# Designing a minibinder against a bacterial GAF domain-containing protein

The target is a bacterial GAF domain-containing protein: MDAESKEKRYRRIAQQLSELFVKTKDPIARMATLVALVHHKMPGFSWTGFYLLREPQQPGAEPDLVVGPYQGPLACLWLPPHQGVCWAGVDRGEVVIVPDVHAFPGHIACDPRSRSEIVVPLRDGSGRVVGVLDVDSWKPANFDEVDGEWLSRLVAMIYQ

The starting minibinder is: SYNGLSTEEVIRRLREVERRARTAPESELEALQDELEDLMDAARHRLRQAGDEAALEIANQADIEFDRQFFQADADGQREIIARYARFVAELLQ

Structure prediction before any mutation:
């Protein structure tokens, strides 16, 4: 899909989300709605979901990334600290685009069909990273900087 | 954007998309899919202005299900799916 066609689709989704989000400010409902729209309206979105940081049970322990709202096949329920693409997004606080997951050190293969991946930080109202949006594709190199920019804009709406 | 179109005009264009889809060459199916998306946006706009919340919910669900089916289908399935959803939305507006 060329950049112009991709941007048109994202603009349409952004408008739909803004209208749907008038109905609720609940972050879980907004995450579920965002995932449902982008997963089914963007080509190559084979798994789409949030992983959310959970406070450690004990002082000094590492936080967990636990699966939140998602669409697609059964996912990992939990991701080991500081491993894989999702944790790279949390740790760096920025979009991570992976053209080939098999070349990414420490990649966690929740589904063997996954070939490419994009991870976008989720920030709360204070600007703190509280999780990520994670999208996997069965196609190699499905994601580019247009996806990163637009998914970041959409994710930013969750806590607004 | 087709949001300036009257309900009657949206219906007419939906019927045109339905007709074109049945014989569209594979190379035109993505453009027809995109046009149907614009018409579905216009349809939702008209239903919102009319205050028809039940029909608006149905239209939102159809929009997502259309894309889900379209991207999973081959060219023949895509022709059928475009035609079916164009007709469905046109009937919903009537």
């Amino acid at each position: 899909m060329d950049a112009e066609s991709k941007e048109k689709r994202y603009r349409r989704i952004a408008q739909q989300l803004s209208e749907l989000f008038v109905k609720t400010k609940d972050p879980i409902a907004r995450m579920a709605t965002l995932v449902a729209l982008v997963h089914h309206k963007m080509p190559g979105f084979s798994w789409t979901g949030f992983y959310l940081l959970r406070e450690p049970q004990q002082p000094g322990a590492e936080p967990d990334l636990v699966v939140g709202p998602y669409q697609g096949p059964l996912a990992c329920l939990w991701l080991p600290p500081h491993q894989g693409v999702c944790w790279a997004g949390v740790d760096r606080g920025e979009v991570v685009i992976v053209p080939d997951v098999h070349a990414f050190p420490g990649h966690i293969a929740c589904d063997p069909r996954s070939r490419s991946e994009i991870v976008v930080p989720l920030r709360d109202g204070s600007g703190r990273v509280v999780g990520v949006l994670d999208v996997d594709s069965w196609k190699p190199a499905n994601f580019d900087e247009v996806d990163g920019e637009w998914l970041s804009r959409l994710v930013a709406m969750i806590y607004q | 954007s087709y949001n300036g179109l009257s309900t009657e005009e949206v219906i007419r264009r939906l019927r045109e998309v339905e007709r074109r889809a049945r014989t569209a060459p594979e190379s035109e199916l993505e453009a027809l899919q995109d046009e149907l998306e614009d018409l579905m946006d216009a349809a939702r706009h008209r239903l919102r202005q009319a205050g028809d919340e039940a029909a608006l919910e149905i239209a939102n669900q159809a929009d997502i299900e259309f894309d889900r089916q379209f991207f999973q289908a081959d060219a023949d399935g895509q022709r059928e799916i475009i035609a079916r959803y164009a007709r469905f939305v046109a009937e919903l507006l009537q």

Every structure and binding outcome here comes from prediction, not measurement.

Step 1. Changing the binder's phenylalanine 71 to glutamate yields a far looser predicted binder than the starting design, our first baseline. The ring, on helix 3, rests against target Pro43, and with glutamate no reliable complex emerges. A charged group probably makes a poor partner for the nonpolar proline.

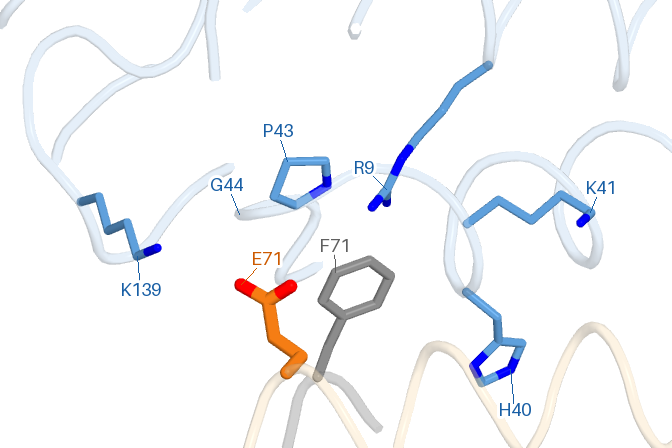
Phenylalanine 71 (gray) to glutamate (orange), with target residues including His40, Lys41 and Pro43 in blue. Dashes in these pictures mark polar contacts in a single prediction; the text goes by what most predictions agree on, which may be fewer bonds.

Step 2. The replacement is isoleucine 64 to leucine, and the computed verdict is roughly neutral for binding. Leucine keeps this helix 3 position against target Leu37 and His40 and also reaches Ala36, to no evident benefit. Isoleucine stays.

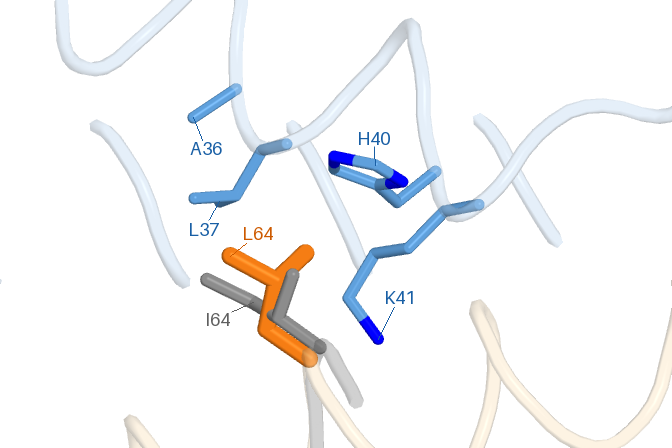
Isoleucine 64 to leucine, beside target Ala36, Leu37, His40 and Lys41.

Step 3. The isoleucine 64 to valine variant is predicted to engage the target more strongly, and becomes the baseline. Valine touches the same target residues, Leu37 and His40, so the contacts do not explain the gain. Its smaller side chain may simply fit more comfortably.

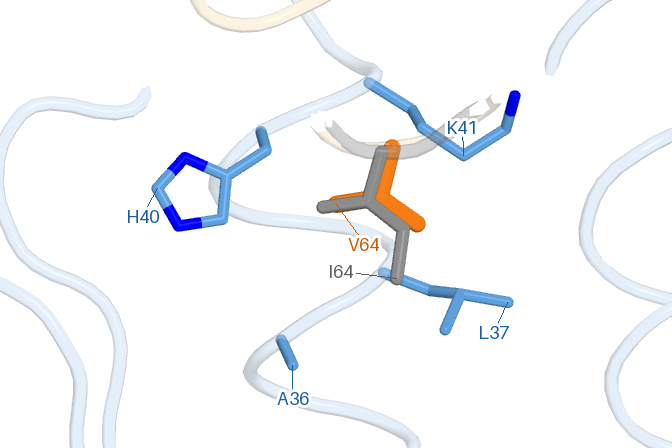
Isoleucine 64 to valine, beside target Ala36, Leu37, His40 and Lys41.

Step 4. For aspartate 41 to valine, the modelled effect on binding is favorable, and the replacement is kept. This helix 2 position gives up its salt bridge to target Arg12 but still lies against that residue. Valine may suit the hydrocarbon stretch of an arginine whose charge is already met by other binder residues.

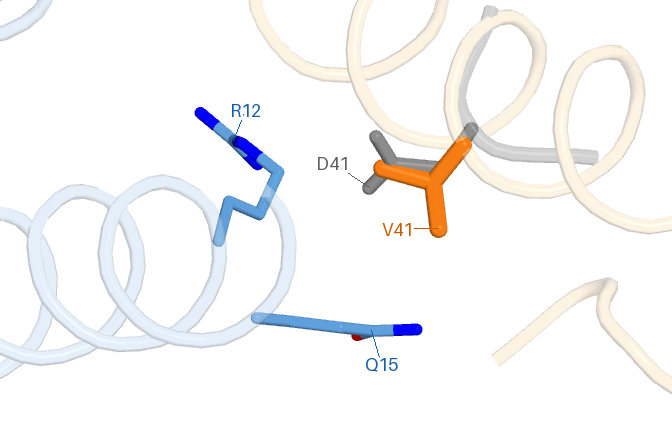
Aspartate 41 to valine, with target Arg12 and Gln15.

Step 5. Relative to the baseline, which now carries both valines, alanine 21 to glycine leaves the predicted association about the same. Neither residue makes lasting contact with the target from this spot on helix 1, and alanine is retained.

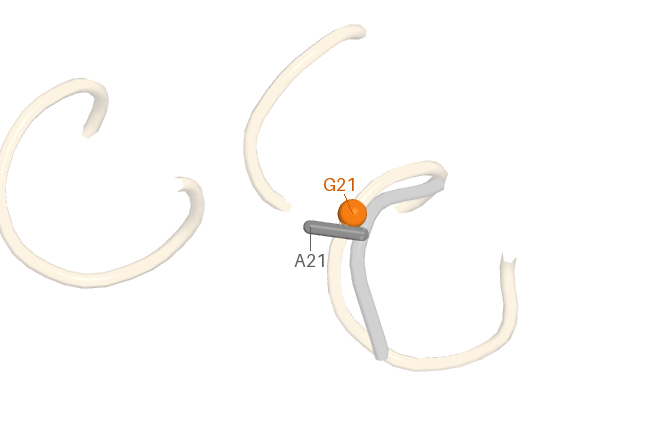
Alanine 21 to glycine, with no target residue near enough to draw.

Step 6. Changing arginine 48 to tyrosine yields a looser binder in the prediction. From helix 2, arginine leans on target Glu19 and forms a salt bridge with it, whereas tyrosine finds no consistent partner. The positive charge is probably what helps here.

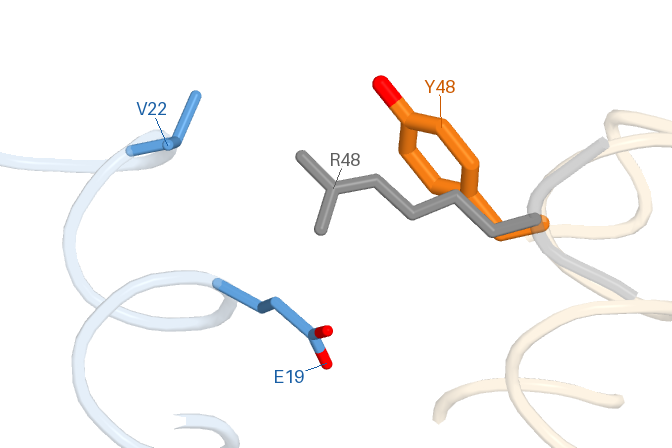
Arginine 48 to tyrosine, near target Glu19 and Val22.

Step 7. With asparagine 60 to histidine, the computed verdict on binding is about neutral, so the baseline stands. Asparagine, on helix 3, hydrogen-bonds to target Gln16. Histidine hydrogen-bonds to target Gln16 and Glu19 and nestles against them and Leu20, while binder Arg44 gains a salt bridge to Glu19. Notice that a richer set of contacts need not improve a design.

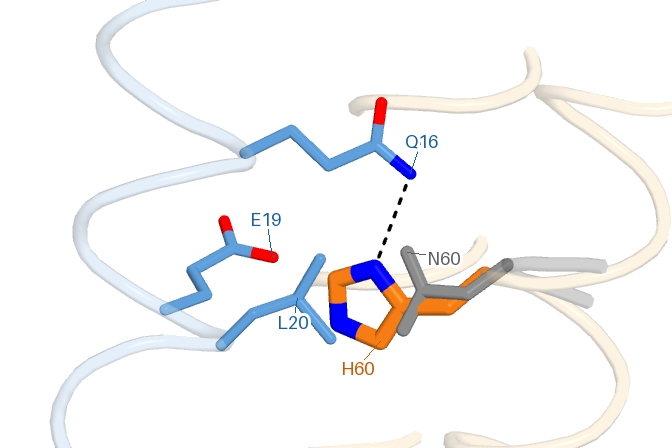
Asparagine 60 to histidine, with target Gln16, Glu19 and Leu20.

Step 8. The aspartate 34 to tyrosine variant is expected to engage the target far less strongly than the baseline. Aspartate, on helix 2, sits against target Lys8 and forms salt bridges with Lys8 and Arg12. With tyrosine the binder cannot be placed convincingly, perhaps through lost charge, added bulk or both.

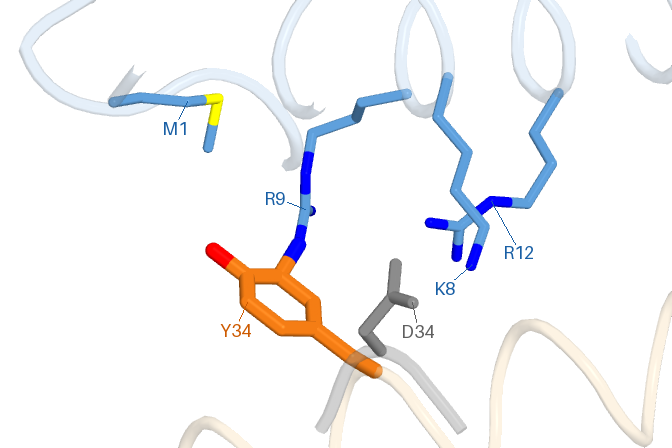
Aspartate 34 to tyrosine, near target Lys8, Arg9 and Arg12.

Step 9. For aspartate 63 to alanine, the predicted effect on binding is strongly unfavorable. This helix 3 aspartate makes a hydrogen bond to target Gln16 and a salt bridge to target Lys41. Alanine's methyl group can offer neither, which may be why the binder's position becomes uncertain.

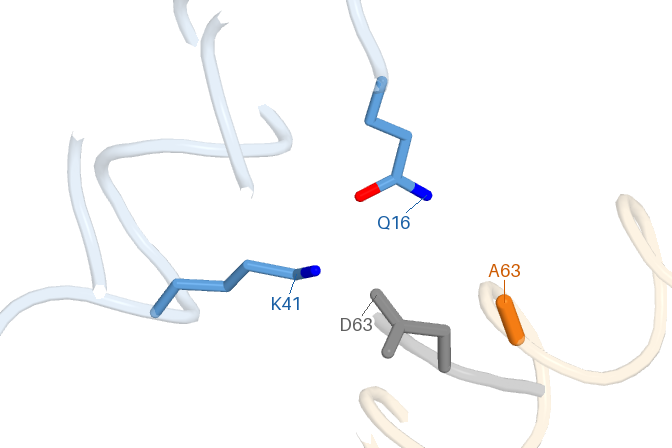
Aspartate 63 to alanine, with target Gln16 and Lys41.

Step 10. Against the baseline, leucine 56 to tyrosine hardly alters the modelled association and is not kept. Leucine, on helix 3, has no regular partner on the target, while tyrosine hydrogen-bonds to target Glu19. That bond may do little more than replace one to water.

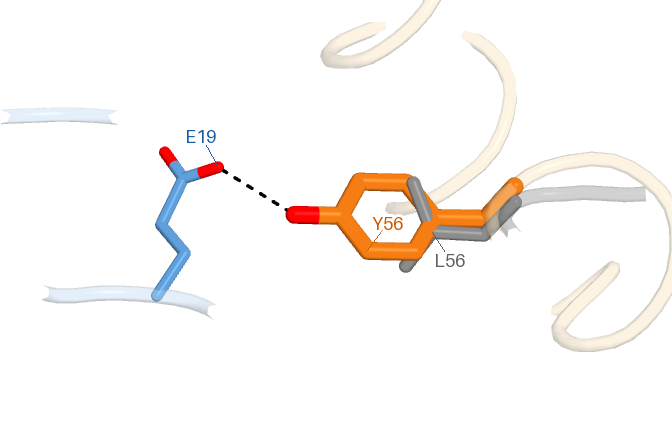
Leucine 56 to tyrosine, near target Glu19.

Step 11. Changing asparagine 60 to isoleucine yields a much looser predicted binder. The hydrogen bond to target Gln16 gives way to packing against Glu19 and Leu20. Binder Glu30 and Arg44 gain salt bridges to target Arg9 and Glu19, respectively, but binder Gln33 loses its hydrogen bond to Arg9, and binder Asp34 and Val64 stop packing against target Lys8 and Leu37. Since histidine is tolerated, position 60 seems to need a hydrogen-bonding partner for Gln16.

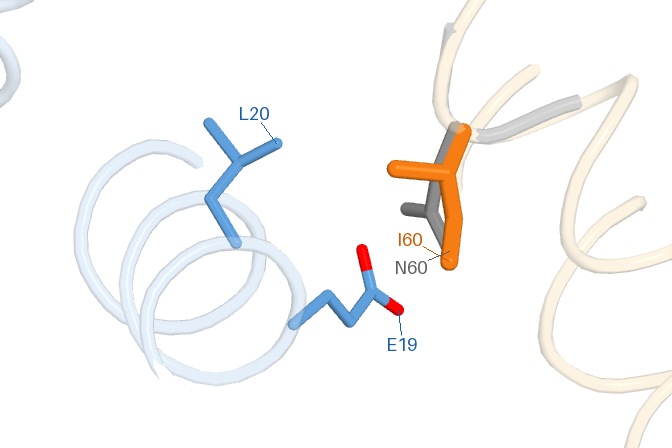
Asparagine 60 to isoleucine, with target Glu19 and Leu20 and the old binder laid onto the new pose.

Step 12. The replacement is aspartate 38 to tyrosine, and it is computed to be severely destabilizing for binding. Aspartate forms salt bridges from helix 2 to target Lys8 and Arg12, and tyrosine leaves no trustworthy bound arrangement. As at position 34, a large neutral ring appears ill suited to this positive patch.

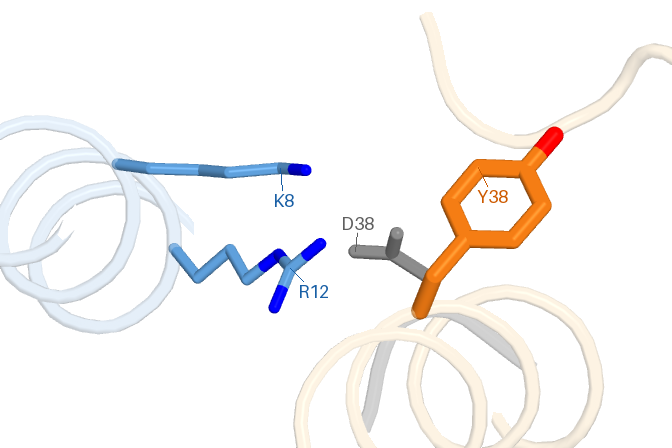
Aspartate 38 to tyrosine, with target Lys8 and Arg12.

Step 13. The glutamate 53 to glutamine variant is predicted to engage the target less strongly than the baseline. Glutamate, on helix 3, only grazes target Lys23, and glutamine holds no persistent contact. Opposite charges attract over a distance, which could explain why so light a touch matters.

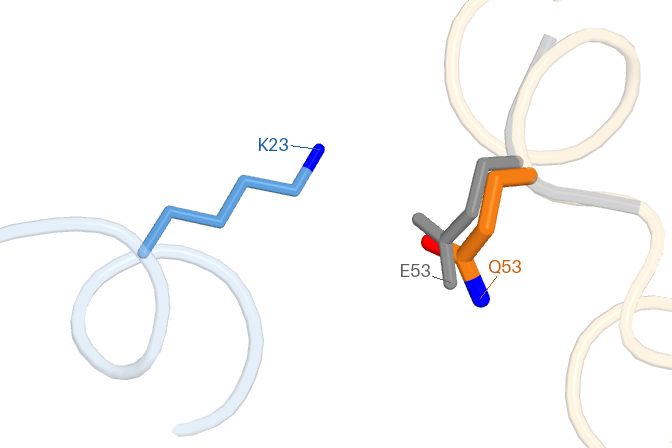
Glutamate 53 to glutamine, near target Lys23.

Step 14. For arginine 44 to tyrosine, the modelled effect on binding is very unfavorable. Arginine reaches from helix 2 to lie against target Gln16, while tyrosine makes no sustained contact. A rigid ring may be unable to follow the flexible arginine's path, though the lost charge could also matter.

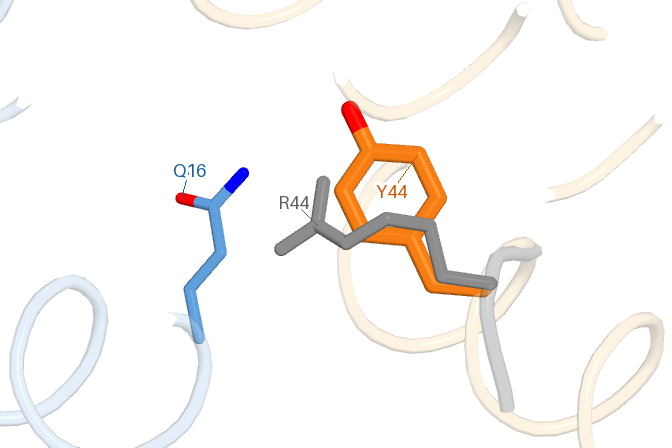
Arginine 44 to tyrosine, near target Gln16.

Step 15. Relative to the baseline, aspartate 63 to serine weakens the predicted association. Serine keeps the hydrogen bond to target Gln16, but the salt bridge to target Lys41 becomes a backbone hydrogen bond. The loss is smaller than with alanine, suggesting that hydrogen bonding and charge both contribute.

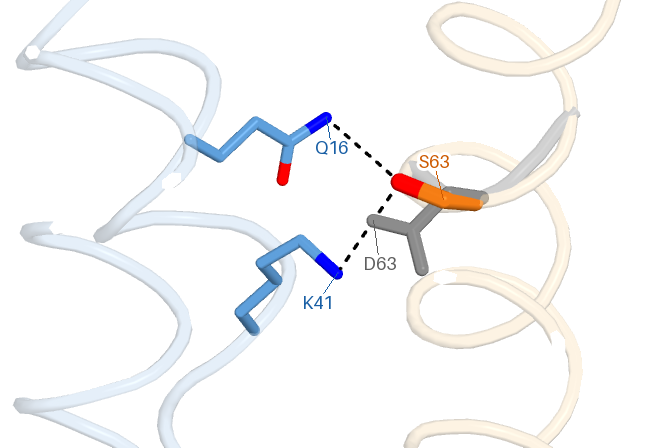
Aspartate 63 to serine, with target Gln16 and Lys41.

Step 16. Changing aspartate 67 to asparagine yields a tighter predicted binder, which becomes the baseline. This helix 3 position still rests against target Lys41 but loses its salt bridge, and binder Arg44 now lies near that like-charged lysine. Both shifts would ordinarily look costly, so the contacts leave the gain unexplained.

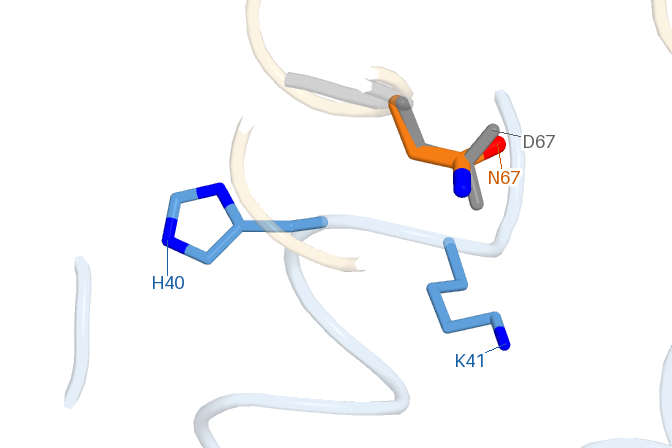
Aspartate 67 to asparagine, beside target His40 and Lys41.

Step 17. With aspartate 34 to glutamate, the computed verdict is destabilizing for binding. Glutamate keeps the salt bridge to target Arg12 but leaves Lys8 for Arg9, while binder Asp63 and Phe71 gain packing against target Lys41 and Arg9, respectively. The loss is milder than with tyrosine, suggesting that the charge helps but the shorter aspartate places it better.

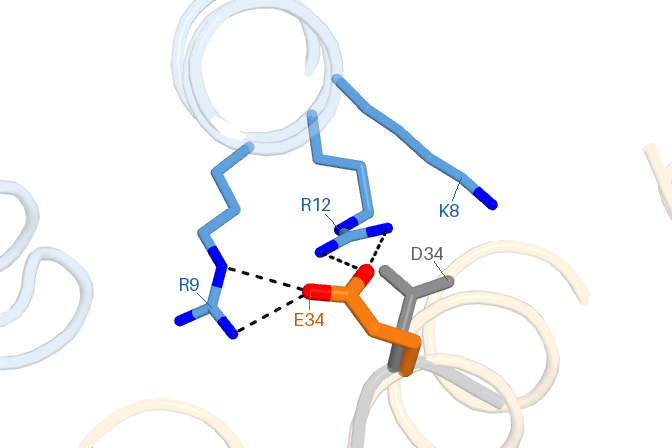
Aspartate 34 to glutamate, with target Lys8, Arg9 and Arg12.

The best design carries isoleucine 64 to valine, aspartate 41 to valine and aspartate 67 to asparagine. It is predicted to bind far better than the start, with a confidently modelled interface.

Its sequence is: SYNGLSTEEVIRRLREVERRARTAPESELEALQDELEDLMVAARHRLRQAGDEAALEIANQADVEFNRQFFQADADGQREIIARYARFVAELLQ

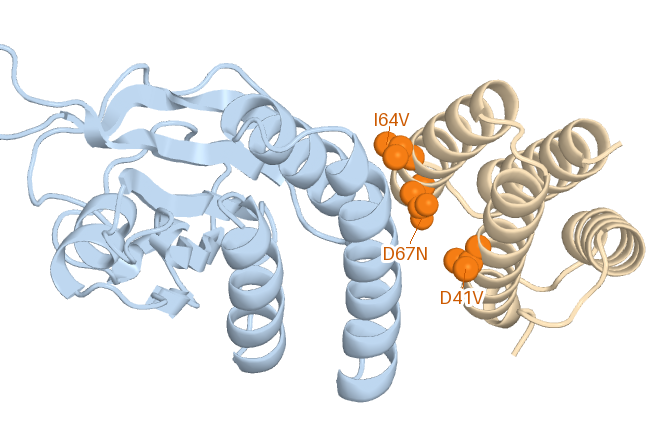
The whole final complex, with the target pale blue, the binder pale orange and the side chains that differ from the start as orange spheres.

The predictions favor a binder that meets this largely positive surface with well-placed acids on helices 2 and 3. Binder Asp34 and Asp38 pair with target Lys8 and Arg12, and binder Asp63 links target Gln16 and Lys41. The binder also fares best with arginines at 44 and 48, glutamate at 53, a hydrogen-bonding side chain at 60, and Phe71 against target Pro43. Binder Gln33, Glu37 and Arg68 make contacts too, but remain untested.

Not every salt bridge appears worth keeping: the predictions prefer valine at binder position 41, against target Arg12, and neutral asparagine at 67, against target Lys41. At 64 they prefer compact valine beside target Leu37 and His40. They argue against tyrosine at 34, 38, 44 or 48, a longer acid at 34, loss of charge at 53 or 63, isoleucine at 60 and glutamate at 71.